# Minibinder swaps on the Actinomadura I36 inhibitor

The target is a peptidase inhibitor family I36 protein from Actinomadura; the sequence shown may be one domain of it. The binder is a small helical protein of 83 residues.

Target sequence: MFCASGAIVTSPVLAATGWNRCPVGYYCVFDGHDGTGTMAYFKWGSPNLADQNMDNKVSSYWNRTTRYFGVYDGYNYTGWGLWGQKGEYRSNIPAHYYAHNRASSLRAVQV

Starting binder: VEKLTFDVNDKDDIGQSYFLVYQFYVQNGRFPKSMIELIEFLKKQKNKKYRKMGKILEKLYNSGKGKKLEELVENAIKELLNQ

In silico complex, binder last:
Amino acid sequence: MFCASGAIVTSPVLAATGWNRCPVGYYCVFDGHDGTGTMAYFKWGSPNLADQNMDNKVSSYWNRTTRYFGVYDGYNYTGWGLWGQKGEYRSNIPAHYYAHNRASSLRAVQV
Amino acid sequence: VEKLTFDVNDKDDIGQSYFLVYQFYVQNGRFPKSMIELIEFLKKQKNKKYRKMGKILEKLYNSGKGKKLEELVENAIKELLNQ
């Protein structure tokens, strides 16, 4: 019995994984370290990260915007927070900041 | 909660200091005049984490990092005004 055999061309489709899911010009947050896990992304921010299923989950970020973002442990930009860098900066939330797995809101900084 | 610390040469902690200057601005409608003014503002906050950071920064200021800390406040103001 002859089975038709084509050349197997395995060009694996490289699914976007980790950091590469973050669109240019957006602030992206991840529930894993090093851009892993569930991602959410924002142009301007969110008063309640539960709306993005990211409340108390943010472990890493990538800021692909030209603005600083404040990241807060309370809803509606309240409580304790931190200010990551801007302009293609990505990092894990440092363990000595209270924002690791505690972020509840975030927004672009405006003066 | 994790131990709160501050290293004047750590890039993430420098960003934290910029955040603290911004919080002063949001609450007071102006920038702090100095790191000393920022420290006194932090020590009076209802939130314990702000008060603890104020004491950490005061200890650093008094241990010889005062000039570096004042540079951080001035740089934060420049960054806020330039975005």
């Amino acid at each position: 019995m002859f089975c038709a055999s084509g050349a197997i061309v395995t060009s694996p489709v490289l699914a976007a994984t980790g950091w590469n899911r973050c669109p240019v010009g957006y602030y992206c947050v991840f529930d894993g370290h090093d851009g892993t896990g569930t991602m959410a992304y924002f142009k301007w921010g969110s008063p309640n990260l539960a709306d993005q299923n990211m409340d108390n989950k943010v472990s890493s970020y990538w800021n692909r915007t030209t603005r600083y973002f404040g990241v807060y442990d309370g809803y509606n930009y309240t409580g304790w927070g931190l200010w990551g860098q801007k302009g293609e900066y990505r990092s894990n939330i440092p363990a000595h900041y209270y924002a690791h797995n505690r972020a509840s809101s975030l927004r672009a900084v405006q003066v | 909660v994790e131990k709160l610390t501050f290293d004047v040469n750590d890039k993430d902690d420098i960003g934290q200091s910029y955040f603290l200057v911004y919080q002063f601005y949001v609450q007071n409608g102006r920038f702090p005049k100095s790191m000393i003014e920022l420290i006194e503002f932090l020590k009076k906050q209802k939130n314990k984490k702000y008060r603890k950071m104020g004491k950490i920064l005061e200890k650093l200021y008094n241990s010889g990092k005062g000039k570096k800390l004042e540079e951080l406040v001035e740089n934060a103001i420049k960054e806020l005004l330039n975005q």

## The site

The binder sits on an aromatic-rich face of the target. Strand residues Y72, L82 and W83 lie beside W80, Y97 and Y98, with V109 and V111 at one edge. Charged target residues, including D73, E88, R90 and R107, are scattered around them.

In the starting design, binder helix 1 supplies most of the contacts. F19 packs against Y72, G81, L82 and W83, while Y22 and Y25 reach the valine edge. K49, Y50 and M53 on helix 3 cover W80, and the N-terminal loop meets Y98. Near the C-terminus, E79, L80 and Q83 reach Y68, W83 and the V109–V111 stretch.

Nothing here has been tested at the bench: the structures and the outcomes are all computed. Each candidate is compared with the baseline, the best design so far.

## The candidates

### Q16→F + Y22→L

Both swaps are on binder helix 1. Q16 hydrogen-bonds to the backbone of target G81 and packs on L82 and Y97. Y22 packs on W83, V109 and V111 and hydrogen-bonds to the backbone of Q110.

In simulations of the complex, this variant is predicted to bind less favorably than the baseline, which stays in place. F16 now rests on W80 and L22 touches only V109. Neither new side chain can hydrogen-bond, so the lost polar contacts are a likely cause, though the pair can't be separated. The salt bridge from K49 to D73 also disappears.

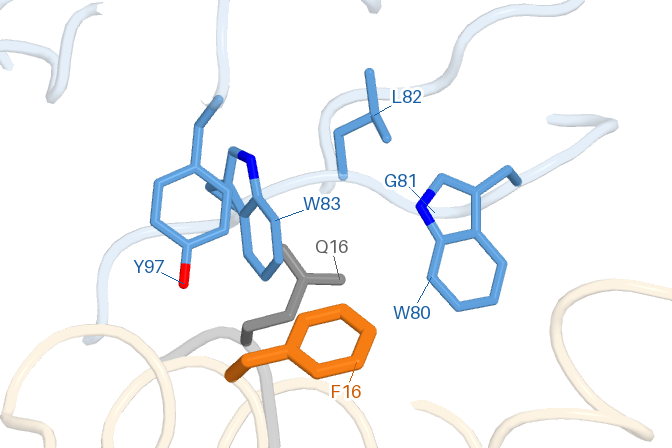
Q16→F beside target residues W80, G81, L82, W83 and Y97, with the old side chain gray, the new one orange and the target blue. These views use one predicted model apiece and draw its polar contacts as dashes; the discussion ignores those that don't recur across predictions.

### K11→D + Q83→K

K11, early in helix 1, packs on target Q85 and Y89. Q83, in the C-terminal loop, hydrogen-bonds to the backbone of Y68 and V109.

Under this pair, the interface is expected to become much weaker, and the baseline is kept. The model finds no dependable placement for the variant, so there are no new contacts to read. One possible factor is that K83 brings positive charge to a region that already holds target R67 and K86.

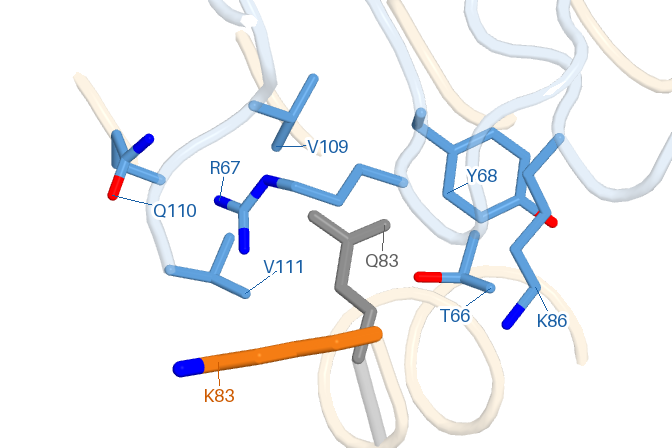
Q83→K near target residues R67, Y68, K86 and V109.

### D12→T + M53→R

D12 on helix 1 hydrogen-bonds to target Y89, packs on P94 and Y97, and has a backbone hydrogen bond to Y97. M53 on helix 3 packs on W80.

The double substitution is predicted to reduce affinity by a large margin, so neither swap is carried forward. Again the modelled pose is unreliable. T12 is shorter and uncharged, and R53 puts a charge where a greasy side chain met an aromatic ring; either change could contribute.

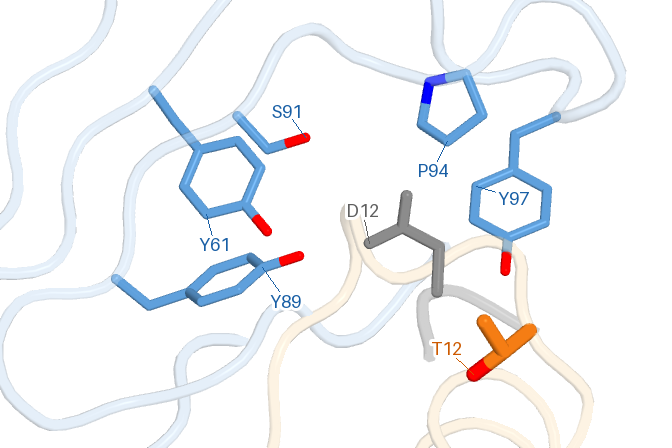
D12→T laid onto the baseline's pose, near target residues Y89, P94 and Y97.

### I14→K + Q16→Y

I14 on helix 1 has no steady contact with the target. Q16 is the residue bonded to the G81 backbone and packed on L82 and Y97.

In the simulated complex, this candidate is predicted to bind far less favorably than the baseline, which is unchanged. No trustworthy pose emerges. Y16 is much bulkier than glutamine and may not fit in its place, but the contacts say nothing about what K14 does.

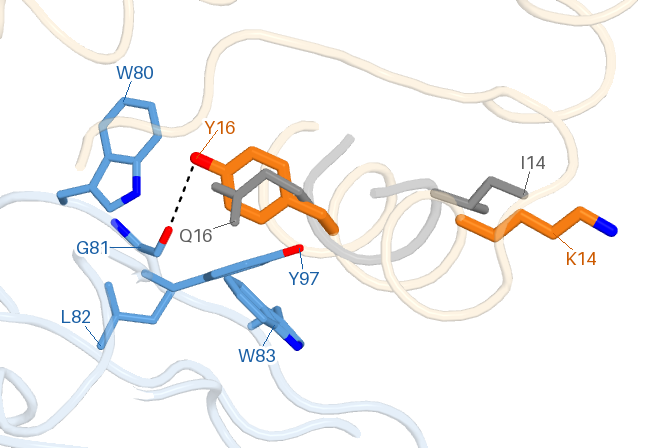
Q16→Y and I14→K near target residues W80, G81, L82, W83 and Y97.

### V1→W + L80→E

V1 starts the N-terminal loop and packs on target Y98. L80 on helix 4 packs on W83 and V111.

With these swaps, the interface is predicted to become much weaker, and the baseline stands. The model can't place the variant with confidence. A likely contributor is E80, which sets a negative charge against the nonpolar surface of W83 and V111. The share due to W1 is unknown.

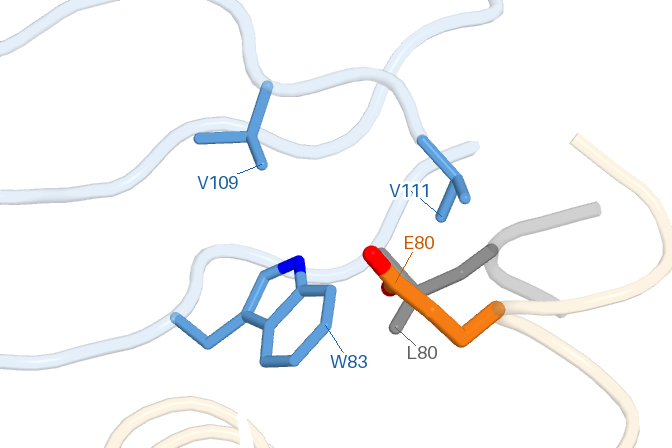
L80→E facing target residues W83, V109 and V111.

### D13→K + N47→Q

D13 on helix 1 hydrogen-bonds to target H96 and Y97 and packs on Y97. N47, in the loop before helix 3, makes only marginal contact with G79 and W80.

The substitution pair is predicted to lower affinity substantially; both positions revert. The variant has no well-defined pose. K13 reverses the charge of a residue that was hydrogen-bonding, a plausible source of the loss, while N47→Q is a milder change at a peripheral spot.

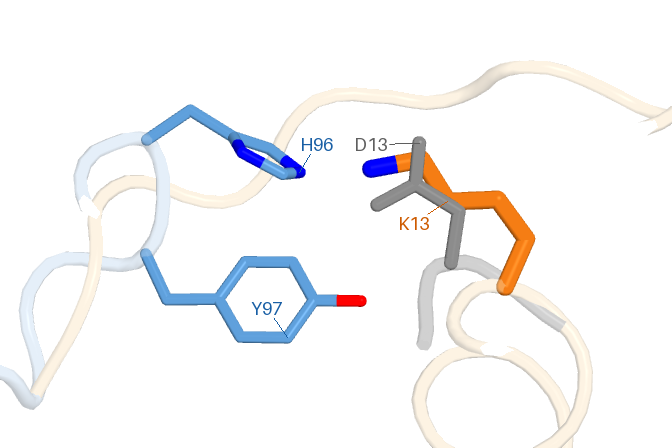
D13→K laid onto the baseline's pose, near target residues H96 and Y97.

### F19→Y + Y25→I

F19, in the middle of helix 1, packs on target Y72, G81, L82 and W83. Y25, further along, packs on V111.

In simulations with the target, this variant is expected to bind much less favorably than the baseline, which remains. Its pose is too uncertain to interpret. Y19 adds a polar hydroxyl to a nonpolar contact, and I25 gives up an aromatic ring; the result doesn't say which matters more.

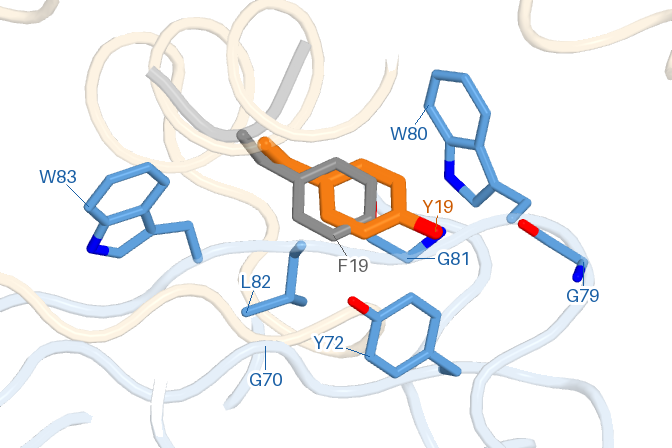
F19→Y laid onto the baseline's pose, near target residues Y72, G81, L82 and W83.

### Y22→L + Y50→S

Y22 packs on target W83, V109 and V111 and bonds to the Q110 backbone. Y50 on helix 3 packs on W80 and hydrogen-bonds to the backbone of G79.

Under this pair, the interface is expected to weaken greatly, and the baseline holds. No credible arrangement is found. Both swaps remove an aromatic ring, and L22 also can't hydrogen-bond to Q110, so a loss of packing and polar contact is the likely explanation.

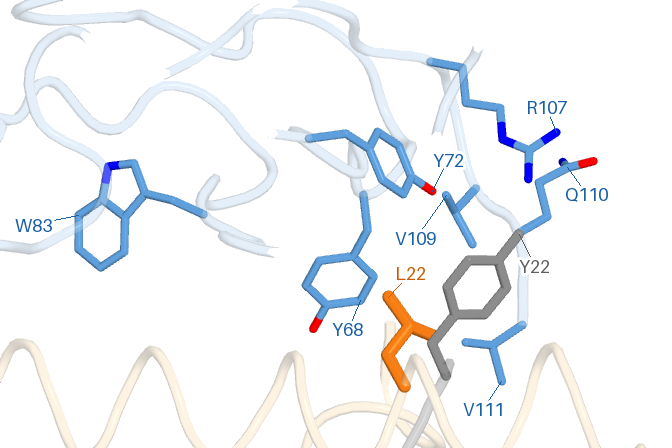
Y22→L near target residues W83, V109, Q110 and V111.

### K11→L + Q16→N

K11 packs on target Q85 and Y89, and Q16 holds the G81 backbone while packing on L82 and Y97.

The paired substitution is predicted to cut affinity sharply, leaving the baseline as it was. The modelled complex is poorly defined. N16 keeps the amide but is shorter than glutamine, so it may not reach G81. L11 also gives up a charge, and its effect can't be separated.

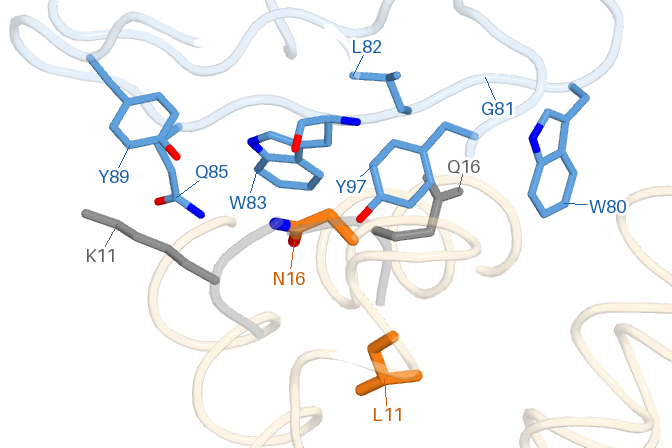
Q16→N and K11→L laid onto the baseline's pose, near target residues G81, L82, Q85, Y89 and Y97.

### Q16→L + Y25→F

Q16 again starts with its bond to the G81 backbone and its packing on L82 and Y97. Y25 packs on V111.

In the modelled complex, this candidate is predicted to bind far less favorably than the baseline, and neither swap is kept. The pose can't be relied on. L16 can't hydrogen-bond, which may be costly. F25 keeps the ring and loses only a hydroxyl, so it looks like the gentler change, though that isn't isolated.

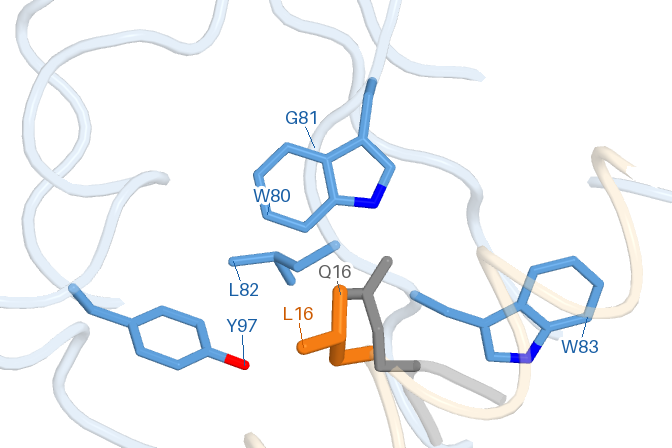
Q16→L near target residues W80, G81, L82, W83 and Y97.

### K3→L + K49→M

K3 in the N-terminal loop only grazes target H96. K49 on helix 3 forms a salt bridge with D73 and packs on W80 and Y98.

With both swaps, the interface is predicted to become stronger, so L3 and M49 join the baseline. M49 loses the salt bridge but still packs on W80 and Y98, and L3 still only grazes H96. A nonpolar side chain probably suits the two aromatic rings better than a charged one, though the gain belongs to the pair.

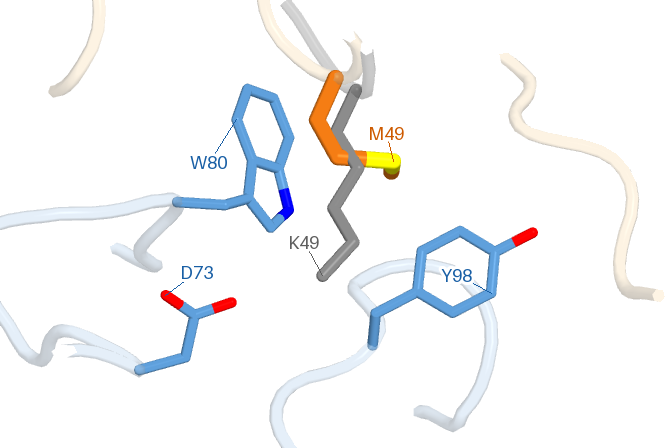
K49→M near target residues D73, W80 and Y98.

### Y25→R + M49→D

Y25 packs on target V111, and the newly adopted M49 packs on W80 and Y98.

The double substitution is predicted to reduce affinity, and the baseline keeps Y25 and M49. R25 still touches V111. D49 stays against W80 and Y98 and gains a hydrogen bond to Y98, but its negative charge lies close to that of D73. That repulsion is a likely penalty.

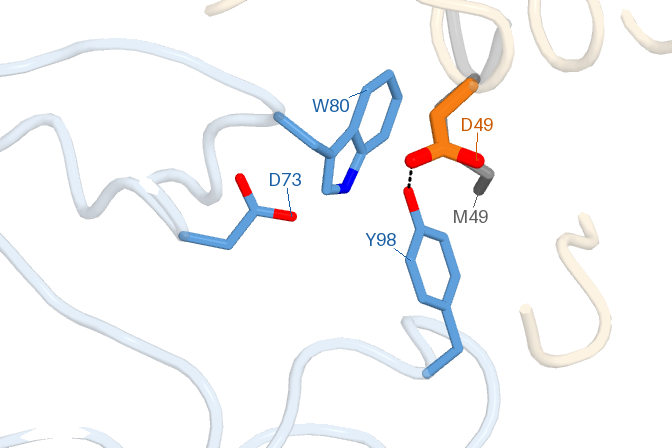
M49→D near target residues D73, W80 and Y98.

### F19→M + F31→L

In the current baseline, F19 packs on target G70 as well as Y72, G81, L82 and W83. F31, in the loop after helix 1, packs on V111.

In simulations, this variant is predicted to bind less favorably than the baseline, which isn't replaced. M19 keeps most of its neighbors but loses L82, and L31 has no lasting contact with the target. Both swaps remove an aromatic ring, which probably weakens the packing.

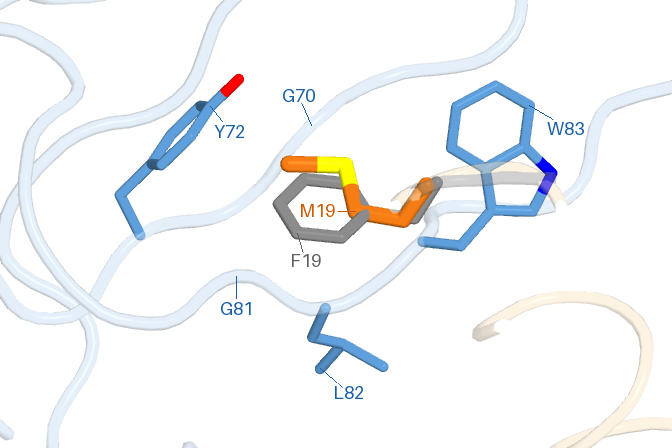
F19→M near target residues G70, Y72, G81, L82 and W83.

### D10→L + F19→Y

D10, just before helix 1, has no steady contact with the target. F19 is the ring packed among G70, Y72, G81, L82 and W83.

Under this pair, the interface is expected to become far weaker, and the baseline persists. The model gives no firm pose. As before, the extra hydroxyl of Y19 may sit badly in nonpolar packing, but the contacts don't explain what L10 contributes.

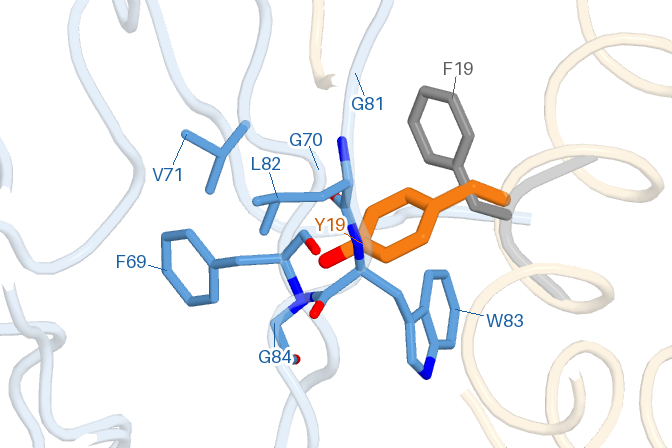
F19→Y laid onto the baseline's pose, near target residues G70, G81, L82 and W83.

### Q23→P + M49→G

Q23 on helix 1 hydrogen-bonds to target Y72 and packs on it. M49 packs on W80 and Y98.

The combined substitution is predicted to lower affinity severely, and both residues are restored. No convincing pose is found. Proline tends to disrupt a helix and can't replace glutamine's hydrogen bond, while G49 has no side chain to cover W80 and Y98. Either loss could be serious.

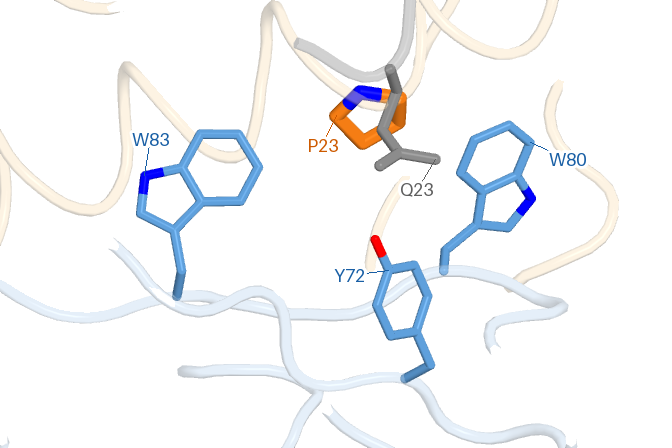
Q23→P near target residues Y72, W80 and W83.

### V26→D + M49→F

V26, towards the end of helix 1, only brushes target R107. M49 packs on W80 and Y98.

In the simulated complex, this candidate is predicted to bind more favorably than the baseline, so D26 and F49 are carried forward. D26 forms a salt bridge with R107, and F49 keeps the contacts with W80 and Y98. Opposite charges at one position and an aromatic ring at the other both seem to suit their surroundings, but the gain can't be divided. Binder V1 and L3 also gain backbone hydrogen bonds to Y98.

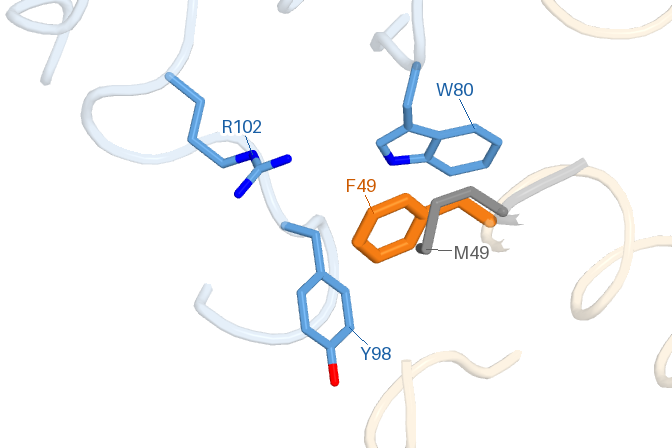
M49→F near target residues W80, Y98 and R102.

### D26→L + F49→K

D26 holds its salt bridge with target R107, and F49 packs on W80 and Y98.

With these swaps, the interface is predicted to become much weaker, and D26 and F49 stay. L26 barely reaches Y72 and R107. K49 still packs on W80 and Y98, but its positive charge is now close to that of R102. Lost attraction at one site and repulsion at the other are the probable causes.

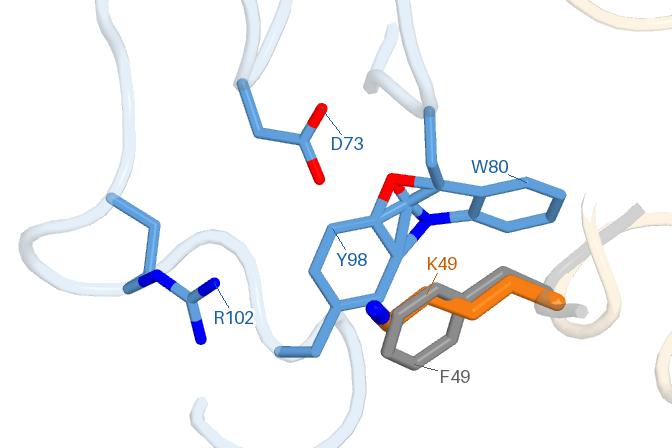
F49→K near target residues D73, W80, Y98 and R102.

### D13→E + Q16→E

D13 now makes only slight contact with target Y97. Q16 hydrogen-bonds to the backbone of both G81 and W83.

The pair of substitutions is predicted to reduce affinity by a wide margin, so the baseline is retained. The pose is not dependable. E16 is close to glutamine in size but replaces a neutral amide with a negative charge, and may not be able to keep both bonds. E13 retains its charge, and its role is unclear.

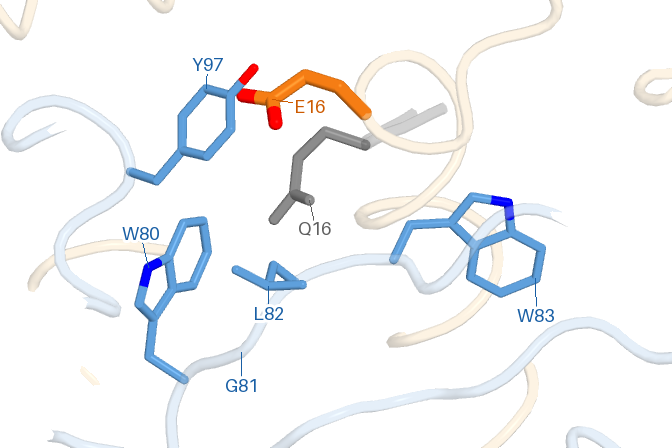
Q16→E laid onto the baseline's pose, near target residues W80, G81, L82, W83 and Y97.

### D12→Q + M53→L

D12 now forms a salt bridge with target R90 and packs on Y97, though it also lies near the like-charged E88. M53 barely meets W80.

In simulations with the target, this variant is expected to bind far less favorably than the baseline, which keeps D12 and M53. L53 packs on W80, but Q12 only skims R90, and V1 and L3 lose their backbone hydrogen bonds to Y98. The missing salt bridge is a likely part of the cost.

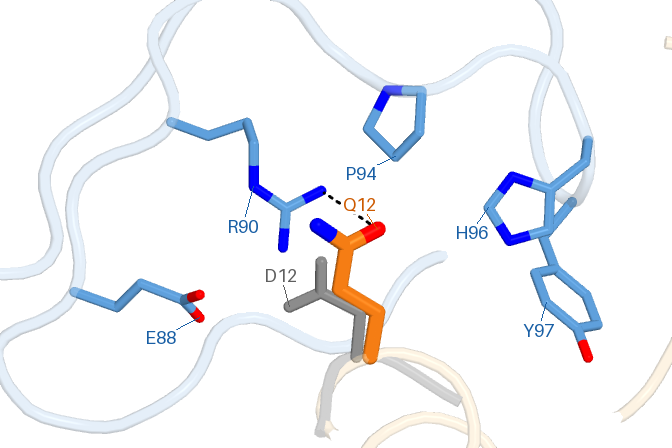
D12→Q near target residues E88, R90, H96 and Y97.

## The best design

The strongest prediction belongs to the design carrying K3→L, V26→D and K49→F. It is modelled as binding far better than the start, with a confident interface.

Final binder: VELLTFDVNDKDDIGQSYFLVYQFYDQNGRFPKSMIELIEFLKKQKNKFYRKMGKILEKLYNSGKGKKLEELVENAIKELLNQ

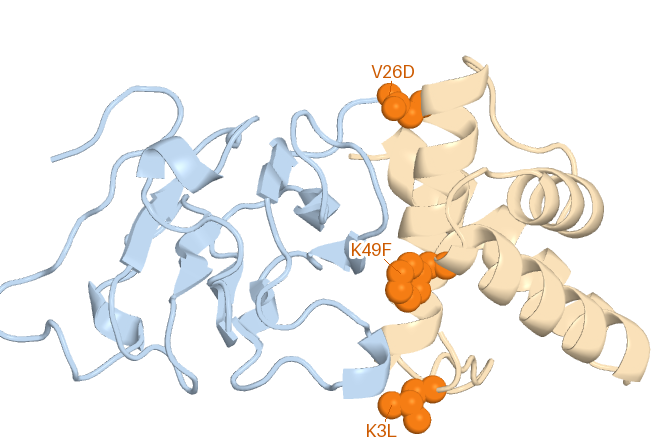
The whole final complex, with the target pale blue, the binder pale orange and the side chains that differ from the start shown as orange spheres.

## What this target wants from a binder

The predictions favor a nonpolar side chain at position 49, over target W80 and Y98. Methionine and then phenylalanine appear in the improved designs, while lysine, aspartate and glycine appear in weaker ones. Each came with a partner, so the pattern is suggestive rather than isolated.

Position 19 seems to need phenylalanine, packed among Y72, G81, L82 and W83. Tyrosine and methionine both accompany predicted losses. At position 16, glutamine is the safest choice: its side chain bonds to the target backbone at G81, and every replacement tried, whether larger, shorter, greasy or charged, comes with a weaker prediction.

Charge seems to pay where it meets its opposite. Aspartate at 26 faces R107 and aspartate at 12 faces R90, and the candidates that remove them are predicted to fare worse. The predictions also favor avoiding negative charge near D73 and positive charge near R102.

Tyrosine at 22 and 50, leucine at 80 and glutamine at 23 and 83 also look worth keeping, with less certainty, since they were only changed alongside other residues. Leucine at 3 is part of the best design, but its own contribution remains unknown.